The starting design is a nanobody that sits against strands and neighbouring loops of a Rieske domain-containing protein from Methanosarcina. Every structure and outcome here is computed, and no binding has been measured.

Target sequence: MVGKMSSEKVPEKGSNPDFEPPWFYAADENSLKEGKLLHVEPGGRNVLLLKTEGEIHAFTNICPHARCPMDRGRLEEFTLTCLCHGRRFDVRTGECLNDSLQLKRYKWKLEGGKIGVKIE

Starting nanobody: EVQLVESGGGLVQPGGSLRLSCAASGFTFSDATMHWVRQAPGKGLEWIGRIIFFGKTRYAPSLKSLVTISRDNSKNTLYLQMNSLRAEDTATYYCVRVVFRSSWEKKFHWGQGTTVTVSS

A model of the two together, with the target as the first chain:
Amino acid sequence: MVGKMSSEKVPEKGSNPDFEPPWFYAADENSLKEGKLLHVEPGGRNVLLLKTEGEIHAFTNICPHARCPMDRGRLEEFTLTCLCHGRRFDVRTGECLNDSLQLKRYKWKLEGGKIGVKIE
Amino acid sequence: EVQLVESGGGLVQPGGSLRLSCAASGFTFSDATMHWVRQAPGKGLEWIGRIIFFGKTRYAPSLKSLVTISRDNSKNTLYLQMNSLRAEDTATYYCVRVVFRSSWEKKFHWGQGTTVTVSS
């Protein structure tokens, strides 16, 4: 079966109406497991989602030091390390532990089994 | 509806051991971070420890060598093993589920508690 049509594919019910601006769909809740780093693009913004100790955190996916992708980093408990130049950030605050840098944090919420991120 | 039901409490002699159980229903237990908390008579709540979905644990420093938290996801059951029990371990023991709903809201689900009395 080679159904290559898709020009008018009806979206699955429940996948469209969960978020309205300034809230954007980022990921399914089930796709984000403890310790996972997930690059997402809600509203076209490069965002990193992660979960530690059962809590979701949302940040820019762009390291403020040299703009390296943060999703290639290392998460150890509450410390996220950018692997390009070793900047370390506390995920609970976004503060850099070894420089005067700050990760931009985003508000998030769960709705209908999906993670929404606020982009303004 | 979320339900948490503790069991296994009772009278035990000093130096003895006891295993408490918490039967869970109304949520996906295998994805949950679960906590044990106790309250001695006339005292405030004391956090014992927690276990995340893949089994990693953390304990209150004063209890680390005396307790073990485990889970059996196939039975939707949380366990607390207590050893070398002392009179100060007399308390009502609760299992607790923490759910993060957004970057600003979390919910707590408590069991009814099970009472442990350590007495000769």
């Amino acid at each position: 079966m080679v159904g290559k049509m898709s020009s008018e594919k009806v979206p699955e019910k429940g996948s469209n109406p969960d978020f309205e601006p300034p809230w954007f769909y980022a990921a399914d809740e089930n796709s984000l497991k403890e310790g996972k780093l997930l690059h997402v693009e809600p509203g076209g913004r490069n965002v990193l989602l992660l979960k530690t100790e059962g809590e979701i955190h949302a940040f820019t996916n762009i390291c403020p030091h040299a703009r390296c992708p943060m999703d290639r980093g290392r998460l150890e408990e509450f410390t996220l390390t950018c692997l390009c130049h070793g900047r370390r950030f506390d995920v609970r605050t976004g503060e850099c532990l070894n420089d005067s840098l700050q990760l931009k944090r985003y508000k998030w919420k769960l709705e209908g089994g999906k993670i929404g991120v606020k982009i303004e | 509806e979320v339900q948490l039901v503790e069991s296994g409490g009772g009278l035990v002699q000093p130096g003895g051991s006891l295993r408490l159980s918490c039967a869970a229903s109304g949520f996906t237990f295998s994805d949950a971070t679960m906590h044990w908390v106790r309250q001695a008579p006339g005292k405030g709540l004391e956090w014992i420890g927690r276990i995340i979905f893949f089994g990693k644990t953390r304990y209150a420093p004063s209890l680390k060598s005396l307790v073990t938290i485990s889970r059996d996801n196939s039975k939707n059951t949380l366990y607390l093993q207590m050893n070398s029990l002392r009179a100060e371990d007399t308390a009502t023991y609760y299992c607790v589920r923490v759910v993060f709903r957004s970057s600003w809201e979390k919910k707590f689900h408590w069991g009814q508690g099970t009472t442990v009395t350590v007495s000769s």

Residues are numbered sequentially along each chain, without an antibody scheme. In the binder's CDR2, Arg50 and Arg58 form salt bridges with target Glu53, and Arg58 also pairs with target Glu77. Binder Ile52, Phe53 and Phe54 rest against target Glu34.

In CDR3, Phe100 lies against target Gly54, Glu55 and Trp108. Binder Arg101 and Ser103 make backbone-to-backbone hydrogen bonds with target Leu110 and Trp108, respectively. Binder Ser102 and Trp104 both contact target Lys109, and Trp104 also reaches target Trp23.

## Trial 1: position 33

Phenylalanine in place of Thr33, in CDR1, is predicted to be helpful. The threonine only grazes target Glu53 and Gly54, whereas the ring packs against both and against target Glu34. The extra surface plausibly outweighs the loss of binder Ile52's contact with Glu34. This variant becomes the working design, the one on which further substitutions are made and judged.

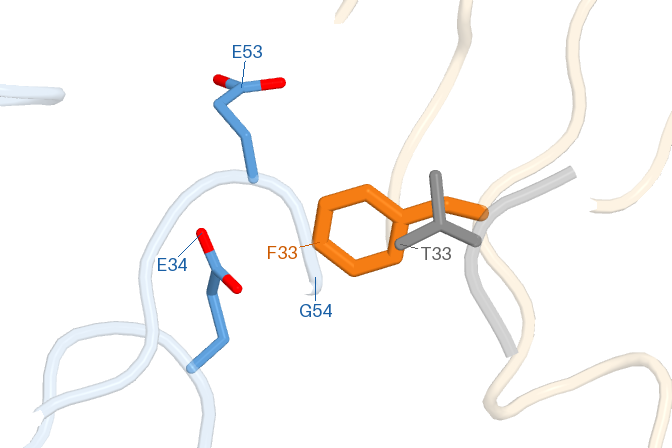
Phenylalanine (orange) in place of Thr33 (gray), with target Glu34, Glu53 and Gly54 (blue). Each close-up shows one of several predicted models, with close polar atoms joined by dashes; the description keeps to bonds found in a majority of the models.

## Trial 2: positions 50 and 54

With leucine in place of Arg50 and threonine in place of Phe54, the nanobody is predicted to bind better. Position 50 trades its salt bridge with target Glu53 for packing against the same residue, while binder Arg58 lets go of target Glu77 and settles against target Phe78. Binder Phe54 has no stable contact by this stage, nor does its replacement. Leucine may suit the nonpolar stem of the glutamate, though the two effects cannot be separated. Both substitutions carry forward.

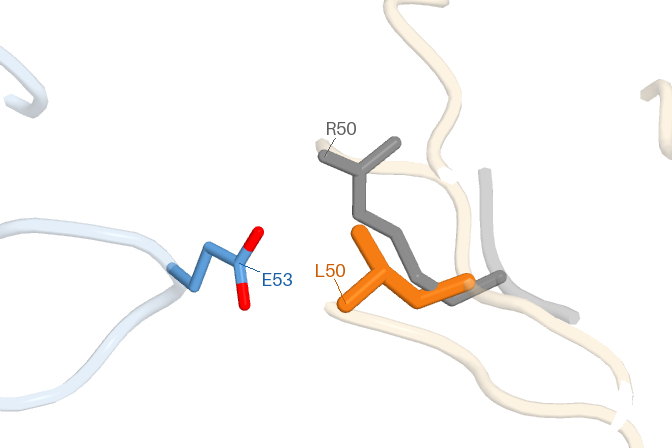
Leucine in place of Arg50, beside target Glu53.

## Trial 3: positions 101, 102 and 103

Leucine in place of Arg101, with threonine in place of both Ser102 and Ser103, is predicted to be very harmful. This CDR3 stretch normally runs along target Trp108, Lys109 and Leu110, but the variant cannot be placed reliably. Branched threonines may crowd the paired backbones. The working design is unchanged.

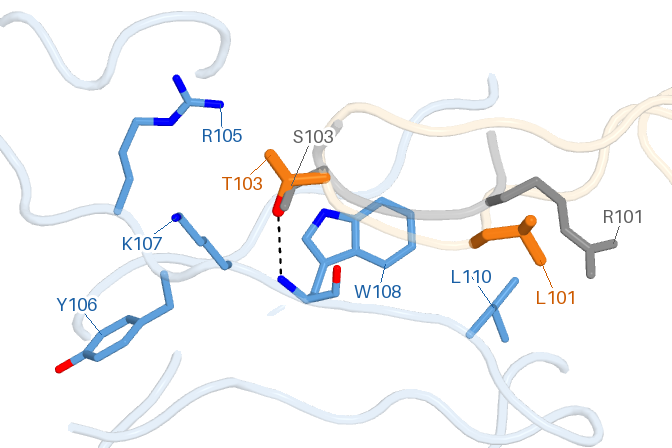
Threonine in place of Ser103 and leucine in place of Arg101, near target Lys107, Trp108 and Leu110.

## Trial 4: positions 33 and 101

Putting leucine in place of both Phe33 and Arg101 makes predicted binding much worse. The original residues supply packing around target Glu53 and a backbone bond to target Leu110. With no dependable model of the new complex, the contacts do not reveal which change matters. Neither is kept.

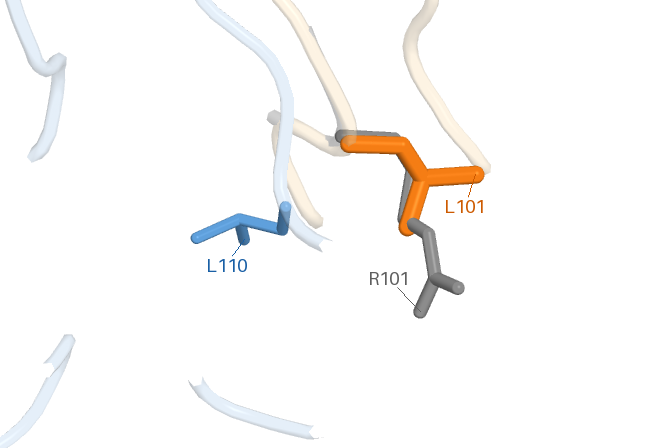
Leucine in place of Arg101, next to target Leu110.

## Trial 5: position 102

Tryptophan in place of Ser102 is predicted to be very harmful on its own. The serine lies against target Lys109, between two binder residues that bond to the target's backbone. The variant has no convincing fit and is dropped; probably so large a ring cannot be accommodated while the backbones stay paired.

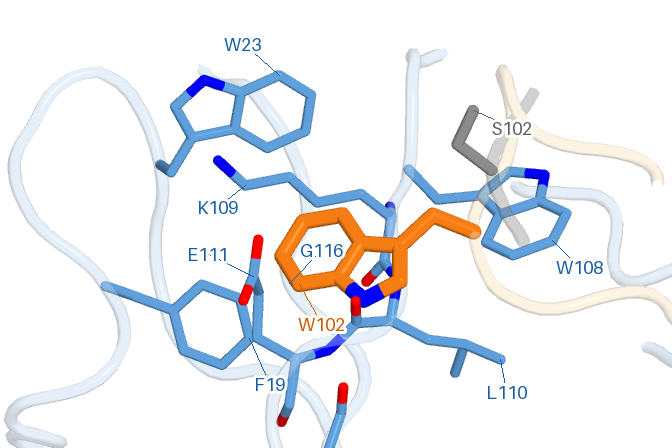
Tryptophan in place of Ser102, overlaid on the working design's pose near target Trp23, Trp108 and Lys109.

## Trial 6: position 100

With leucine in place of Phe100, the design is predicted to bind far worse. The ring's packing against target Gly54, Glu55 and Trp108 gives way to an uncertain arrangement. Leucine is also hydrophobic, so shape seems to matter: a flat ring can lie closely over the backbone that a glycine leaves exposed. Phe100 stays.

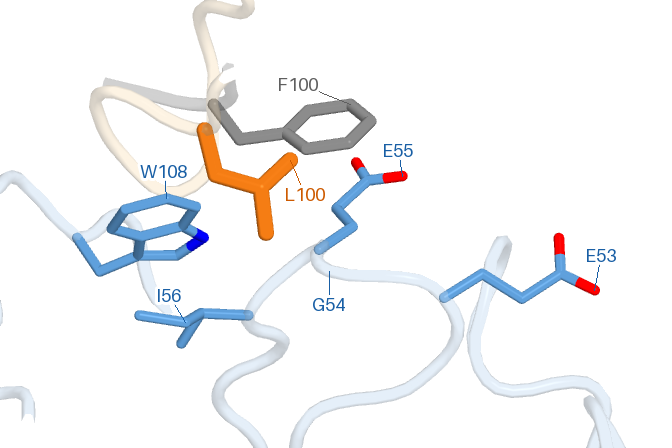
Leucine in place of Phe100, overlaid on the working design's pose beside target Gly54, Glu55 and Trp108.

## Trial 7: positions 33, 101 and 103

This trial puts methionine in place of Phe33 and leucine in place of both Arg101 and Ser103, and the predicted harm is large. No trustworthy binding geometry emerges, and the set is discarded. One possible cause is that leucine lacks the hydroxyl through which Ser103 makes an additional bond to the backbone of target Trp108.

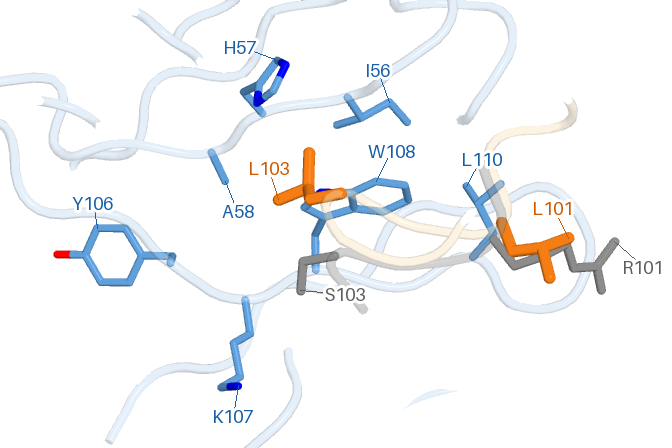
Leucine in place of Ser103 and Arg101, overlaid on the working design's pose near target Lys107, Trp108 and Leu110.

## Trial 8: positions 33, 100 and 102

Threonine in place of Phe33, proline in place of Phe100 and threonine in place of Ser102 are together predicted to be very harmful. The binder's placement becomes uncertain. Since the starting design accommodates Thr33, suspicion falls on CDR3, where proline removes the ring beside target Trp108 and constrains the backbone. None is retained.

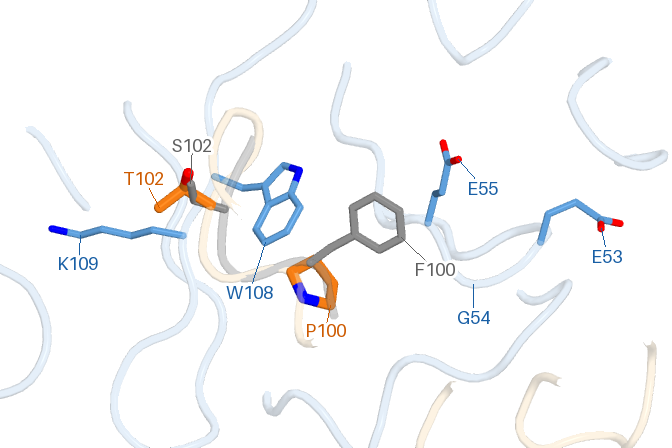
Proline in place of Phe100 and threonine in place of Ser102, with target Gly54, Glu55, Trp108 and Lys109.

## Trial 9: positions 33 and 50

Predicted binding is much worse with serine in place of Phe33 and aspartate in place of Leu50. Both original residues press against target Glu53. The pair shrinks that surface and would put a negative charge beside the glutamate, a plausible explanation, although there is no reliable structure to confirm it. The working design stands.

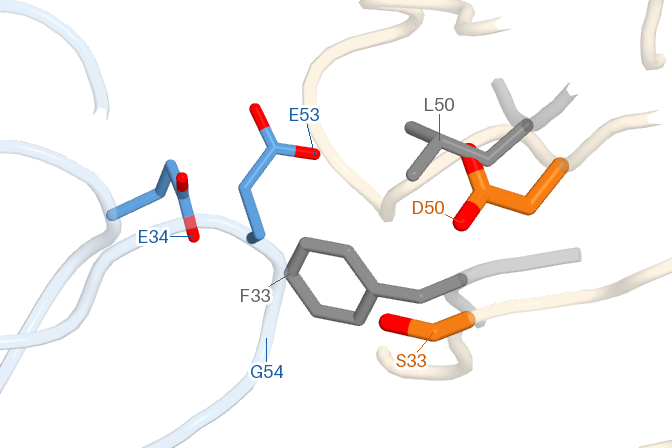
Serine in place of Phe33 and aspartate in place of Leu50, with target Glu34, Glu53 and Gly54.

## Trial 10: positions 100 and 103

Lysine in place of Phe100 plus tryptophan in place of Ser103 is predicted to be strongly harmful. Both positions normally touch target Trp108, and the variant finds no well-defined place on the target. Either a flexible charged chain replacing the ring or bulk replacing the serine could be responsible. Both are set aside.

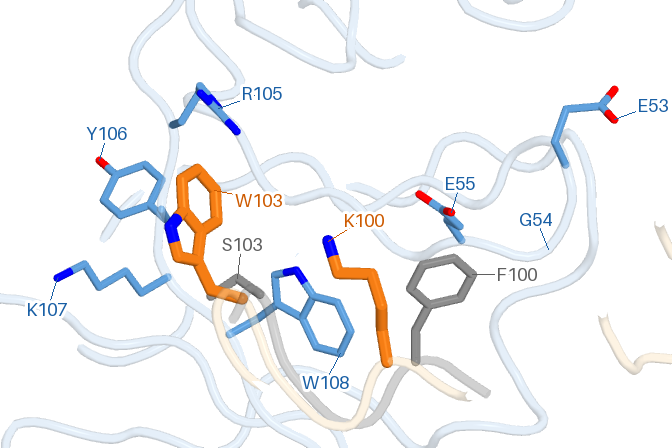
Tryptophan in place of Ser103 and lysine in place of Phe100, near target Gly54, Glu55, Lys107 and Trp108.

## Trial 11: positions 98 and 100

A variant with leucine in place of Val98 and tyrosine in place of Phe100 is predicted to bind far worse. Its interface cannot be modelled with confidence. Val98 has no consistent target contact, so leucine might act through the shape of CDR3, while tyrosine's hydroxyl might fit poorly near target Gly54 and Glu55. Neither carries forward.

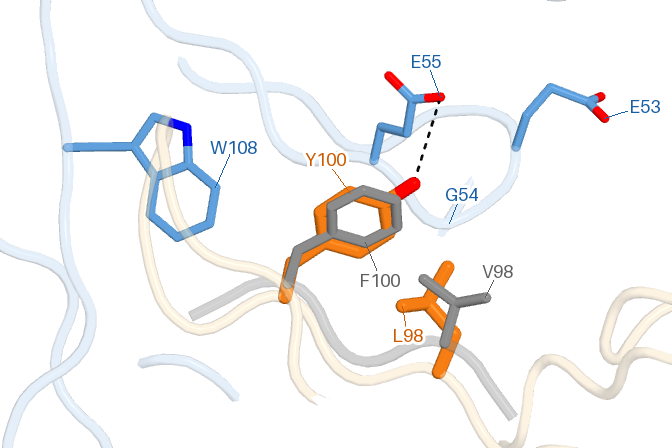
Tyrosine in place of Phe100 and leucine in place of Val98, with target Gly54, Glu55 and Trp108.

## Trial 12: positions 100, 101 and 103

Combining leucine in place of Phe100, serine in place of Arg101 and threonine in place of Ser103 is predicted to be very harmful. The contacts with target Trp108 and Leu110 can no longer be modelled reliably. Leu100 alone does comparable damage in trial 6, so this rejected variant says little about the other two substitutions.

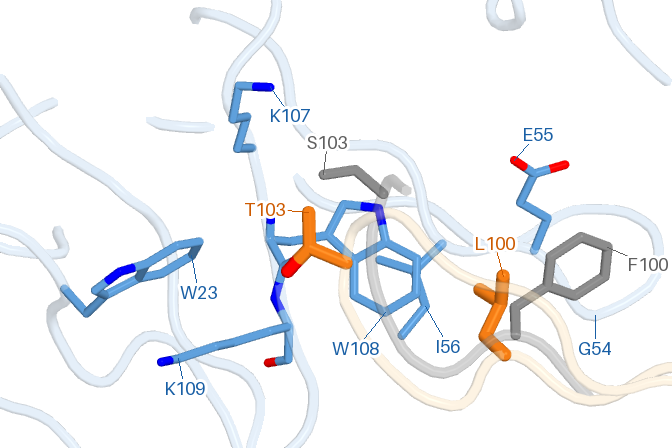
Leucine in place of Phe100 and threonine in place of Ser103, overlaid on the working design's pose near target Gly54, Glu55 and Trp108.

## Trial 13: positions 33, 50 and 103

Leucine in place of Phe33, lysine in place of Leu50 and glycine in place of Ser103 give much worse predicted binding. The first two alter the packing around target Glu53, while glycine removes the hydroxyl that bonds to target Trp108 and may loosen the loop. No clear binding mode remains to tell these effects apart, and all three are dropped.

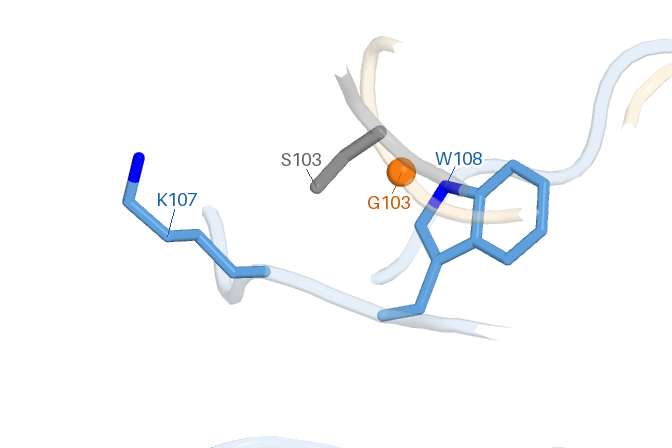
Glycine in place of Ser103, overlaid on the working design's pose beside target Lys107 and Trp108.

## Trial 14: positions 33, 53 and 101

With threonine in place of Phe33, serine in place of Phe53 and leucine in place of Arg101, the nanobody is predicted to bind far better. Thr33, which scarcely reaches the target in the starting design, now packs against target Glu53 and hydrogen-bonds to the backbone of target Gly54. Binder Ser53 largely gives up the ring's contact with target Glu34, and binder Ile52 gains one with target Glu53. Leu101 keeps the backbone bond to target Leu110.

Removing two bulky rings may let CDR1 and CDR2 settle more snugly, though no single substitution can take the credit. Leu101 also appears in three rejected variants, a reminder that a poor combination need not condemn each member. This is the new working design.

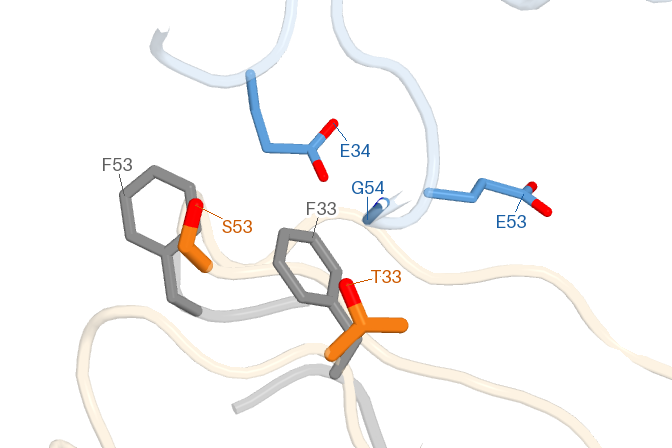
Threonine in place of Phe33 and serine in place of Phe53, with target Glu34, Glu53 and Gly54.

## Trial 15: positions 52 and 56

Glutamate in place of Ile52 and tyrosine in place of Lys56 are predicted to be very harmful together. Tyr56 packs against target Glu77 and hydrogen-bonds to it, where lysine has no lasting contact. Glu52 touches target Glu34 and Glu53 as isoleucine does, and even bonds to the latter's backbone, but it brings a negative charge close to both. That repulsion probably outweighs the added contacts, and the pair is rejected.

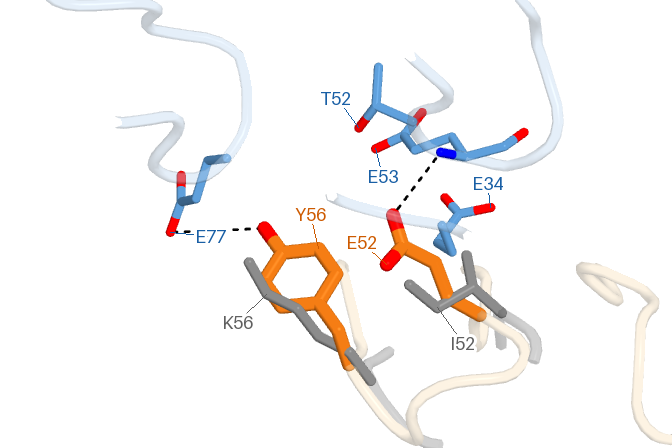
Glutamate in place of Ile52 and tyrosine in place of Lys56, with target Glu34, Glu53 and Glu77.

## Trial 16: positions 50, 52 and 103

Far worse binding is predicted for histidine in place of Leu50, arginine in place of Ile52 and tryptophan in place of Ser103. The variant has no dependable placement. Arginine might complement target Glu34 and Glu53 in charge, but the set replaces two aliphatic contacts there and may crowd target Trp108. None of it is kept.

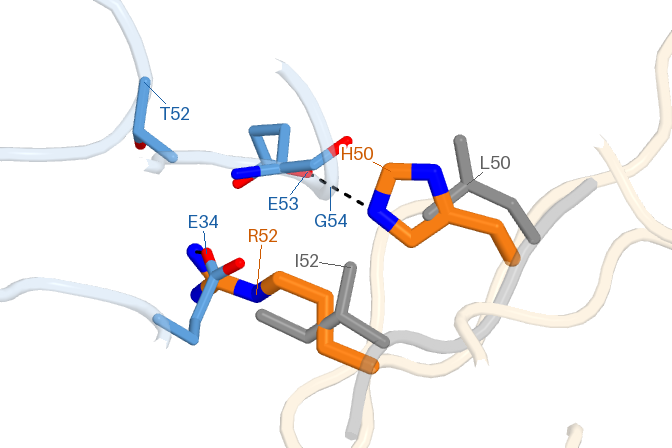
Arginine in place of Ile52 and histidine in place of Leu50, with target Glu34, Glu53 and Gly54.

## What the predictions favor

The best design overall comes from trial 14 and is predicted to bind far better than the start, with a confidently modelled interface. It differs from the start by Leu50, Ser53, Thr54 and Leu101.

Final nanobody: EVQLVESGGGLVQPGGSLRLSCAASGFTFSDATMHWVRQAPGKGLEWIGLIISTGKTRYAPSLKSLVTISRDNSKNTLYLQMNSLRAEDTATYYCVRVVFLSSWEKKFHWGQGTTVTVSS

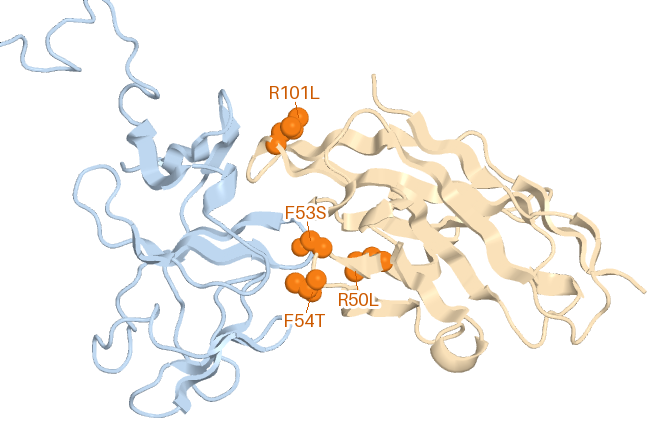
The final complex, with the target pale blue, the binder pale orange and side chains that differ from the start as orange spheres.

Along the target strand from Trp108 to Leu110, the predictions favor a CDR3 that pairs backbone to backbone through binder positions 101 and 103. Arginine and leucine both make the bond at 101. Serine is favored at 102, against target Lys109, and at 103, where its hydroxyl adds a hydrogen bond, although 103 is only ever changed alongside other positions. Aromatic residues flank this stretch: binder Phe100 lies over target Gly54, Glu55 and Trp108, and binder Trp104, which is never varied, meets target Trp23 and Lys109.

Around target Glu34 and Glu53, the favored binder surface is compact and mostly uncharged. Leu50 and Ile52 supply aliphatic packing, Thr33 bonds to the target's backbone, and Arg58 provides a salt bridge while resting against target Phe78. The predictions argue against acidic residues facing these glutamates, bulky side chains at binder positions 102 and 103, and replacing Phe100.